# Refining a minibinder against a cAMP-binding domain

The starting design is a 63-residue helical minibinder that lays its first helix across the target, a cAMP-binding domain of the kind found in CRP and in the regulatory subunits of cAMP-dependent protein kinases.

Target sequence: MKNYMSVLKTVQLFKGIEESDLQPLLSCLSAKAIQYGKGQTVFSSGERIERFGIVLSGEVQVVQDDYYGNRSILAKIDIGNLFGESFACAEMKTLPVSVITTTESELLFIDCHRLAVPCAKACGFHSRLIQNMLSIVSMKNISLTQKIEFTSKRSTREKLMAYLSAEAKKAGSSRFCIPFNRQELADYLSVERSAMSAELSKLRDDGVLKFHKNQFELL

Starting binder: MSILIINAAYHLLFQLKLAKILGMSEEIKKSIRDQINENLSQYGDDGGEEDEIYKELKKKASS

Predicted complex (target, then binder):
Amino acid sequence: MKNYMSVLKTVQLFKGIEESDLQPLLSCLSAKAIQYGKGQTVFSSGERIERFGIVLSGEVQVVQDDYYGNRSILAKIDIGNLFGESFACAEMKTLPVSVITTTESELLFIDCHRLAVPCAKACGFHSRLIQNMLSIVSMKNISLTQKIEFTSKRSTREKLMAYLSAEAKKAGSSRFCIPFNRQELADYLSVERSAMSAELSKLRDDGVLKFHKNQFELL
Amino acid sequence: MSILIINAAYHLLFQLKLAKILGMSEEIKKSIRDQINENLSQYGDDGGEEDEIYKELKKKASS
Repeated sequence: MKNYMSVLKTVQLFKGIEESDLQPLLSCLSAKAIQYGKGQTVFSSGERIERFGIVLSGEVQVVQDDYYGNRSILAKIDIGNLFGESFACAEMKTLPVSVITTTESELLFIDCHRLAVPCAKACGFHSRLIQNMLSIVSMKNISLTQKIEFTSKRSTREKLMAYLSAEAKKAGSSRFCIPFNRQELADYLSVERSAMSAELSKLRDDGVLKFHKNQFELL
Repeated sequence: MSILIINAAYHLLFQLKLAKILGMSEEIKKSIRDQINENLSQYGDDGGEEDEIYKELKKKASS
């Protein structure tokens, strides 16, 4: 727990809470850190969860696998960010998704019901935690709305341009990096990787964009 | 029902829960409920979906 205090100070959920107050607060929230290897399942589809996680190190993905094992990526969650909070805290009966580690990871788990119930030490911070969580969830809703828009496009070219345009706007620049390799981007946009790669090459040849690995420039 | 629509609906439900805890106005809470209902209508009910997830989401949105 104490070994990750520097990461916890950067977590938006704890914004405005002094380091000296974090350790008692984590105890009030029943926080527990757990180590995972690469490729391990953190939450399984069909499970009911009552705890959400914060990434202390490494990375997780929220995924859905279809009947044939094809994967869709709903979200990629890295250091300092939350996962599972909406499913756990909105009291969903069974998860329609899984959460998996994509690297060796350490994850901090917090009971949802502890957020709303003040304890002697945490009652001074209850409103701040709830306000911070509202901000986090609101930003995630914006991202999900954008993804619904991307996937509603009919062609791979349209999906790519909608996604890349949104990323450029978020970065405030025509030059930006994306958080996905090619297979992950294909899974994120729900397209075939080979078709997507061909379309990226056409967009480059047409002078619409440049790219190198995960770096893009809209022209 | 698209998993993206289900996911978005649960994020909005959590947002509504937080708004209630913070004592936000009825207008704000109504706005969030309206967003949930609009999100679920985007599902399009084209498949005549009456599954338990859709019904649960509609019920939670109105409470």

Near the start of that helix, binder Ile3 rests against target Gln64, Leu74, Pro96 and Val97. In the middle, binder Asn7 and His11 meet target Leu144, while farther along, binder Phe14 and Leu18 cover target Met133 and Val137.

Each step makes one mutation in the current lead, the best design so far. All structures and binding outcomes here are computed predictions, not measurements.

## Asn7 to Tyr

Changing binder Asn7 to Tyr is predicted to be very helpful. The asparagine touches target Phe87 and Leu144; tyrosine keeps both and also reaches target Val62, Leu74 and Val97. Its ring probably fills a hydrophobic pocket that the small, polar amide leaves partly empty.

Elsewhere, binder His11 gains a backbone hydrogen bond with target Asn141, and binder Lys60 replaces Lys17 in a salt bridge to target Glu91. This design becomes the current lead.

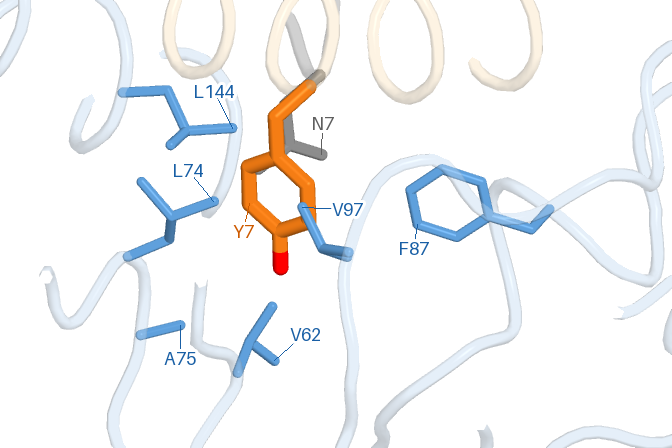
Binder Asn7 (gray) to Tyr (orange), with target Val62, Leu74, Phe87, Val97 and Leu144 in blue. Throughout, dashed lines are the polar contacts of just the one model drawn; the text follows the consensus of the predictions, so the two can differ.

## Phe14 to Leu

Swapping binder Phe14 for Leu is predicted to be harmless, with no real gain. Leucine holds on to target Glu85, Cys89 and Val137 but gives up Ser86 and Met133. A smaller hydrophobic side chain apparently covers enough of this patch. The lead keeps Phe14.

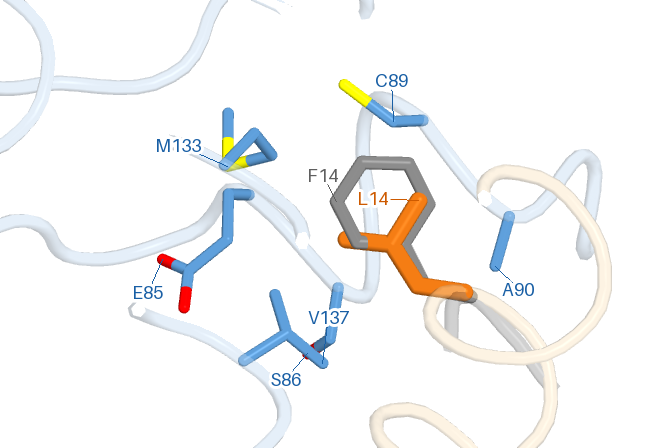
Binder Phe14 to Leu beside target Glu85, Ser86, Cys89, Met133 and Val137.

## Gln15 to Glu

The prediction for binder Gln15 to Glu is neutral. Both side chains hydrogen-bond to target Ser138 and Asn141, suggesting that shape and hydrogen bonding matter more here than charge. Gln15 stays.

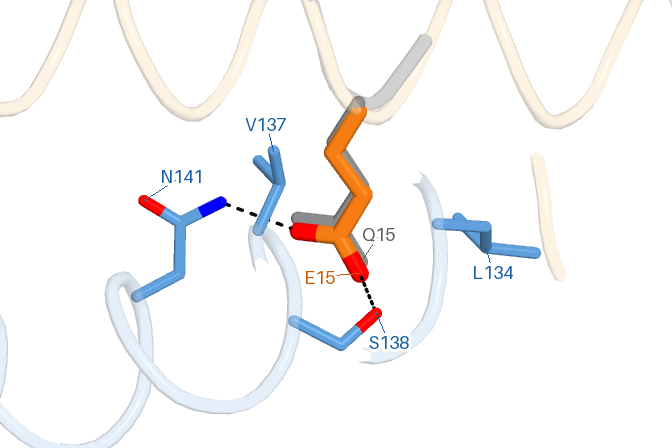
Binder Gln15 to Glu near target Ser138 and Asn141.

## Leu18 to Phe

Binder Leu18 to Phe is predicted to be very harmful and is dropped. Either residue lies against target Ile130, Met133 and Leu134, so the contacts alone do not explain the loss. The rigid, larger ring may fit this helical surface less well.

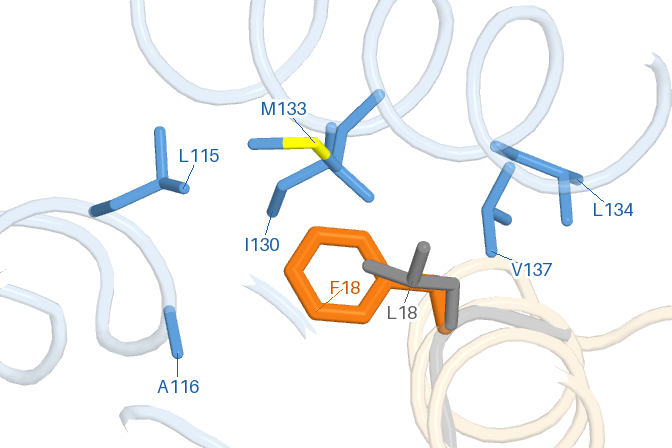
Binder Leu18 to Phe with target Ile130, Met133, Leu134 and Val137.

## Leu4 to Asp

Replacing binder Leu4 with Asp is expected to be harmless. Leucine touches target Leu74, Lys147 and Ile148, whereas aspartate keeps only Lys147, with which it forms a salt bridge. The charge pair may offset the lost hydrophobic contact. The lead is unchanged.

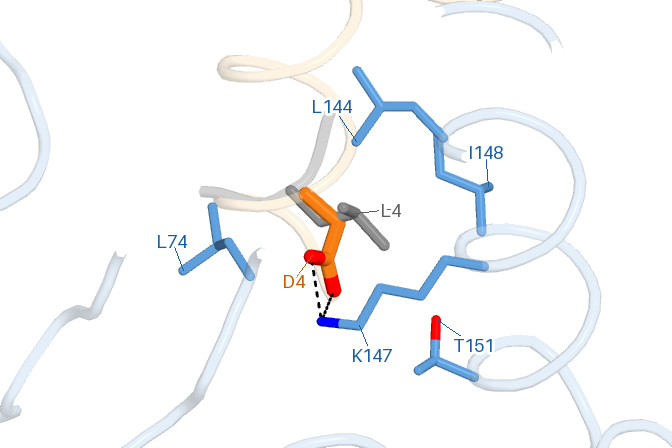
Binder Leu4 to Asp near target Leu74, Lys147 and Ile148.

## Phe14 to Glu

Mutating binder Phe14 to Glu is predicted to be harmful. Glutamate retains target Ser86 and Val137 but loses Glu85, Cys89 and Met133. Since leucine is tolerated here, the likely problem is a negative charge on a largely nonpolar patch beside target Glu85. Phe14 remains.

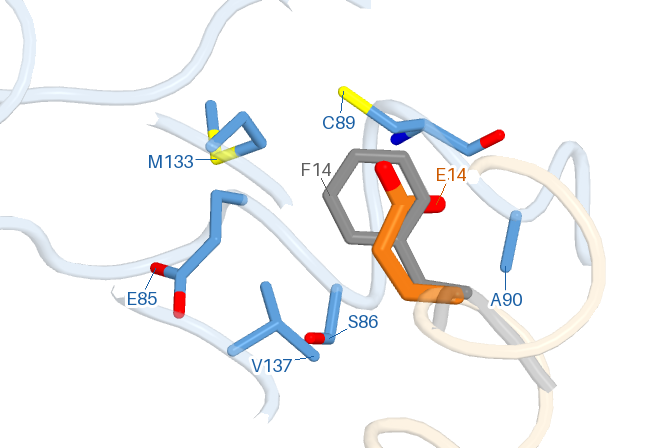
Binder Phe14 to Glu among target Glu85, Ser86, Cys89, Met133 and Val137.

## Tyr7 to Leu

A harmful effect is predicted for binder Tyr7 to Leu. Leucine reaches only target Phe87, losing Val62, Leu74, Val97 and Leu144. Being hydrophobic seems insufficient without the reach of the ring, and the lead keeps tyrosine.

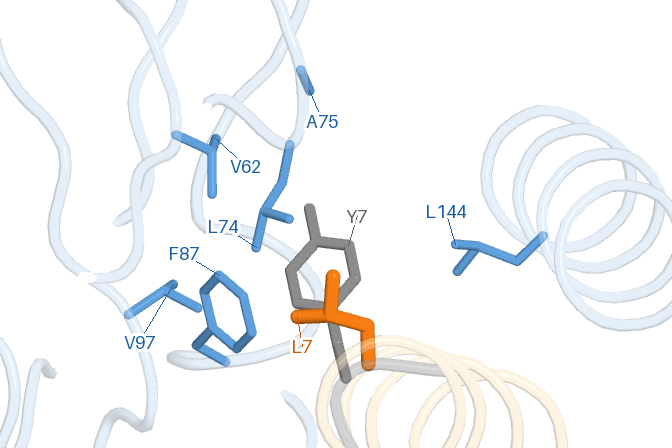
Binder Tyr7 to Leu with target Val62, Leu74, Phe87, Val97 and Leu144.

## His11 to Trp

Enlarging binder His11 to Trp is predicted to be very harmful. Tryptophan still meets target Ser86 and Lys140, but trades Phe87 and Leu144 for Glu85 and Val137, and the backbone hydrogen bond with target Asn141 disappears. The bulky indole probably cannot sit where histidine does. His11 is retained.

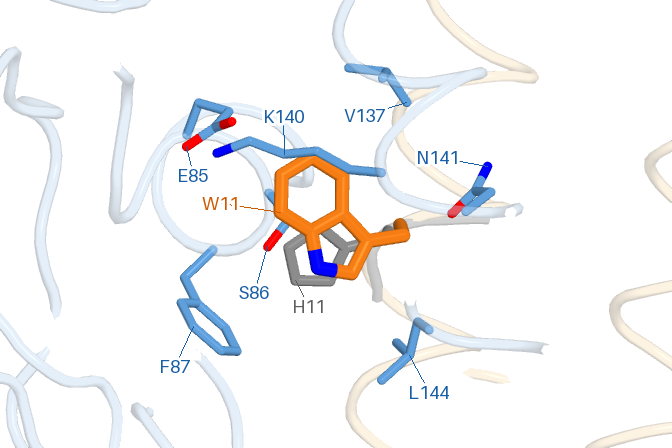
Binder His11 to Trp among target Glu85, Ser86, Phe87, Val137, Lys140, Asn141 and Leu144.

## Leu13 to Lys

Binder Leu13 to Lys is predicted to make little difference. Although on the first helix, neither residue touches the target consistently, which likely explains the tolerance. A hydrogen bond appears between binder Glu50 and target Gln64, but the mutation is not carried forward.

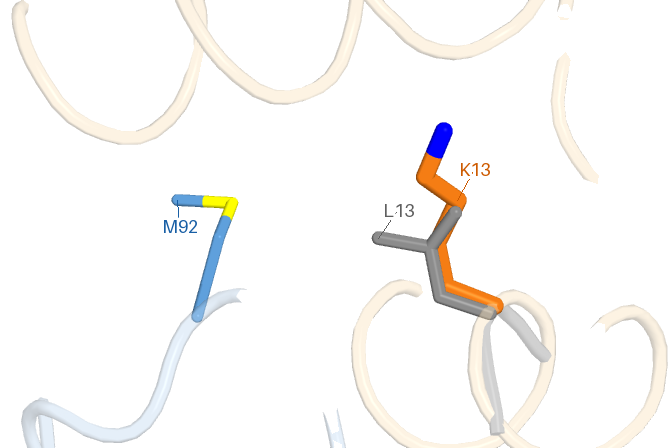
Binder Leu13 to Lys, shown with target Met92.

## Glu56 to Val

On the binder's third helix, Glu56 to Val is predicted to be harmless. Both residues lean on target Met92. Binder Tyr10 loses its contact with target Pro96 and its hydrogen bond to the backbone of target Thr94, hinting that these contribute little. Glu56 stays.

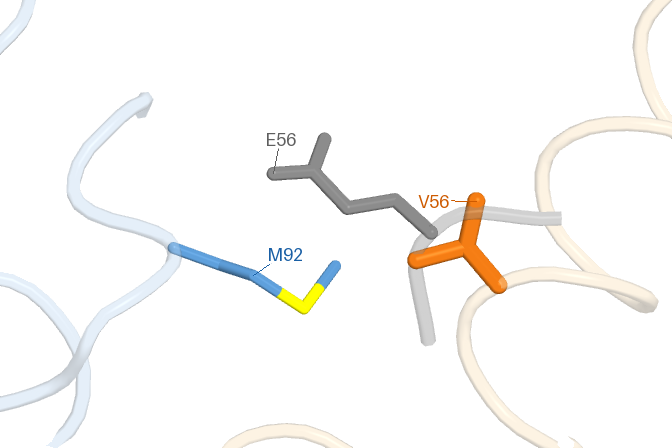
Binder Glu56 to Val beside target Met92.

## Tyr10 to His

Back on the first helix, binder Tyr10 to His is predicted to be helpful. Histidine keeps target Phe87 and Met92 while giving up Pro96 and the hydrogen bond to the Thr94 backbone. Binder Glu50 gains a hydrogen bond to target Gln64, though that bond also appears with Leu13 to Lys, without benefit.

The smaller ring may suit the target's loop better, but the contacts leave the cause open. This design, carrying Tyr7 and His10, becomes the current lead.

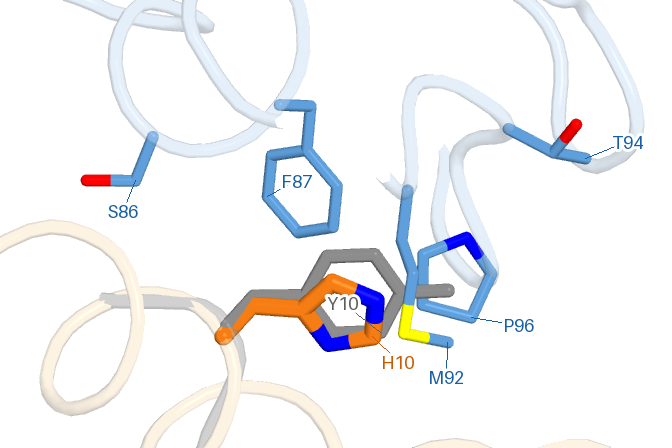
Binder Tyr10 to His with target Phe87, Met92, Thr94 and Pro96.

## Leu57 to Val

Shortening binder Leu57 to Val is predicted to be harmful. Both residues touch target Met92, but the bond from binder Glu50 to target Gln64 is lost. Valine favors helices less than leucine does and may unsettle the third helix. The lead keeps Leu57.

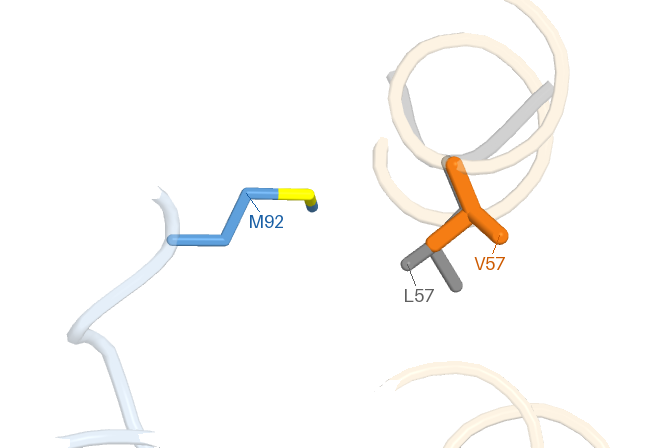
Binder Leu57 to Val next to target Met92.

## Leu12 to Arg

The prediction for binder Leu12 to Arg is harmful. Arginine stays against target Asn141 and adds a hydrogen bond to Thr145. However, binder His11 and Glu50 lose their hydrogen bonds to the target, and binder Gln15 sits less closely against target Ser138. The new bond seems not to repay these losses, and Leu12 stays.

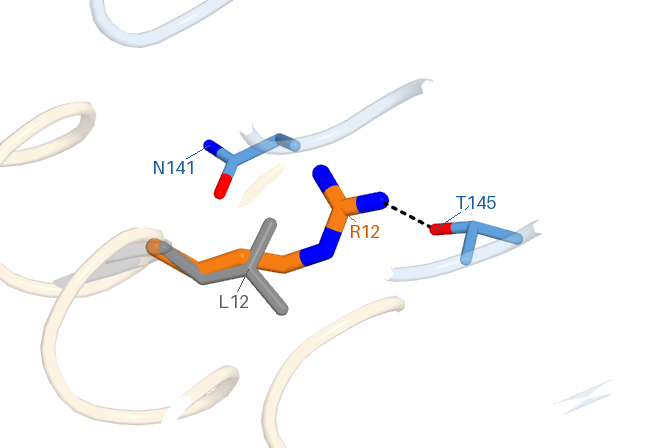
Binder Leu12 to Arg near target Asn141 and Thr145.

## Ile3 to Pro

Turning binder Ile3 into Pro is predicted to be harmful. Proline retains target Gln64 but loses Leu74, Pro96 and Val97, while binder Met1 comes away from target Thr151 and Ser152. Lost hydrophobic contact is a likely cause, perhaps compounded by proline's constrained backbone. The mutation is discarded.

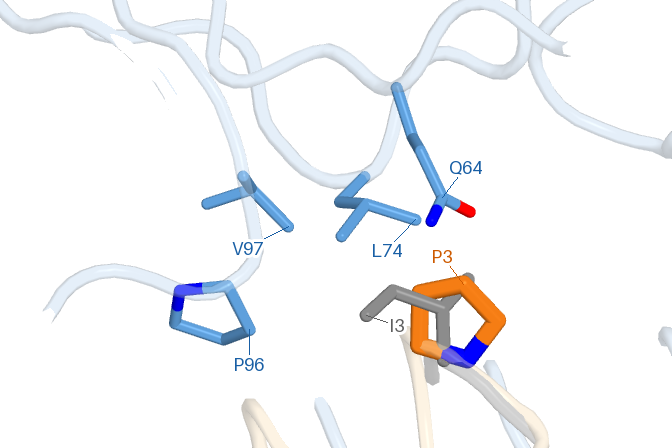
Binder Ile3 to Pro with target Gln64, Leu74, Pro96 and Val97.

## Ala8 to His

Binder Ala8 to His is predicted to be harmless but no improvement. Alanine touches only target Leu144; histidine also lies against Asn141 and Ile148 and hydrogen-bonds to Asn141 and Thr145. The cost of stripping water from these polar groups may cancel the gain. Ala8 remains.

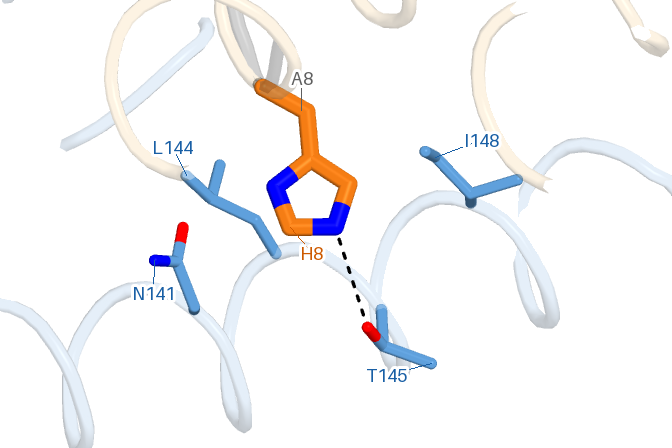
Binder Ala8 to His among target Asn141, Leu144, Thr145 and Ile148.

## The resulting design

The best design combines Asn7 to Tyr with Tyr10 to His. It is predicted to bind far better than the start, and its interface is modelled with confidence.

Final binder: MSILIIYAAHHLLFQLKLAKILGMSEEIKKSIRDQINENLSQYGDDGGEEDEIYKELKKKASS

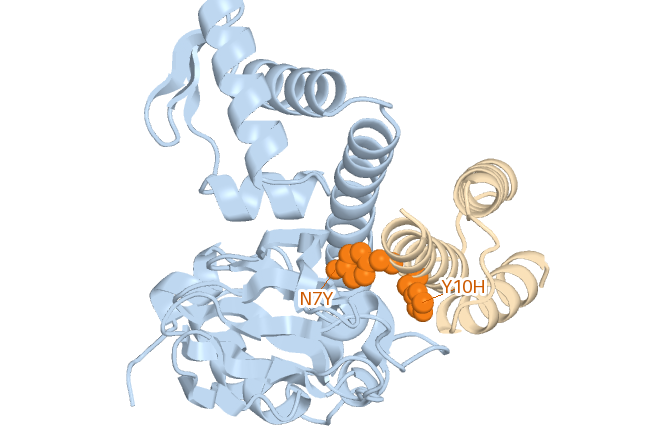
The final complex, with the target in pale blue, the binder in pale orange, and binder Tyr7 and His10 as orange spheres.

## What this target wants from a binder

The predictions favor an interface carried by the binder's first helix. Position 7 does best with a large aromatic side chain spanning target Val62, Leu74, Phe87, Val97 and Leu144. On the binder, histidine is preferred to tyrosine at 10 and to tryptophan at 11, and hydrophobic residues suit positions 3 (Ile), 14 (Phe or Leu) and 18 (Leu). Position 15 accepts Gln or Glu as a partner for target Ser138 and Asn141, while binder positions 4, 8, 13 and 56 tolerate the substitutions tried.

The predictions argue most strongly against extra bulk at binder positions 11 and 18. They also disfavor Pro at 3, Leu at 7, Arg at 12, Glu at 14 and Val at 57. Overall, they appear to reward side chains sized to their sites more than added hydrogen bonds.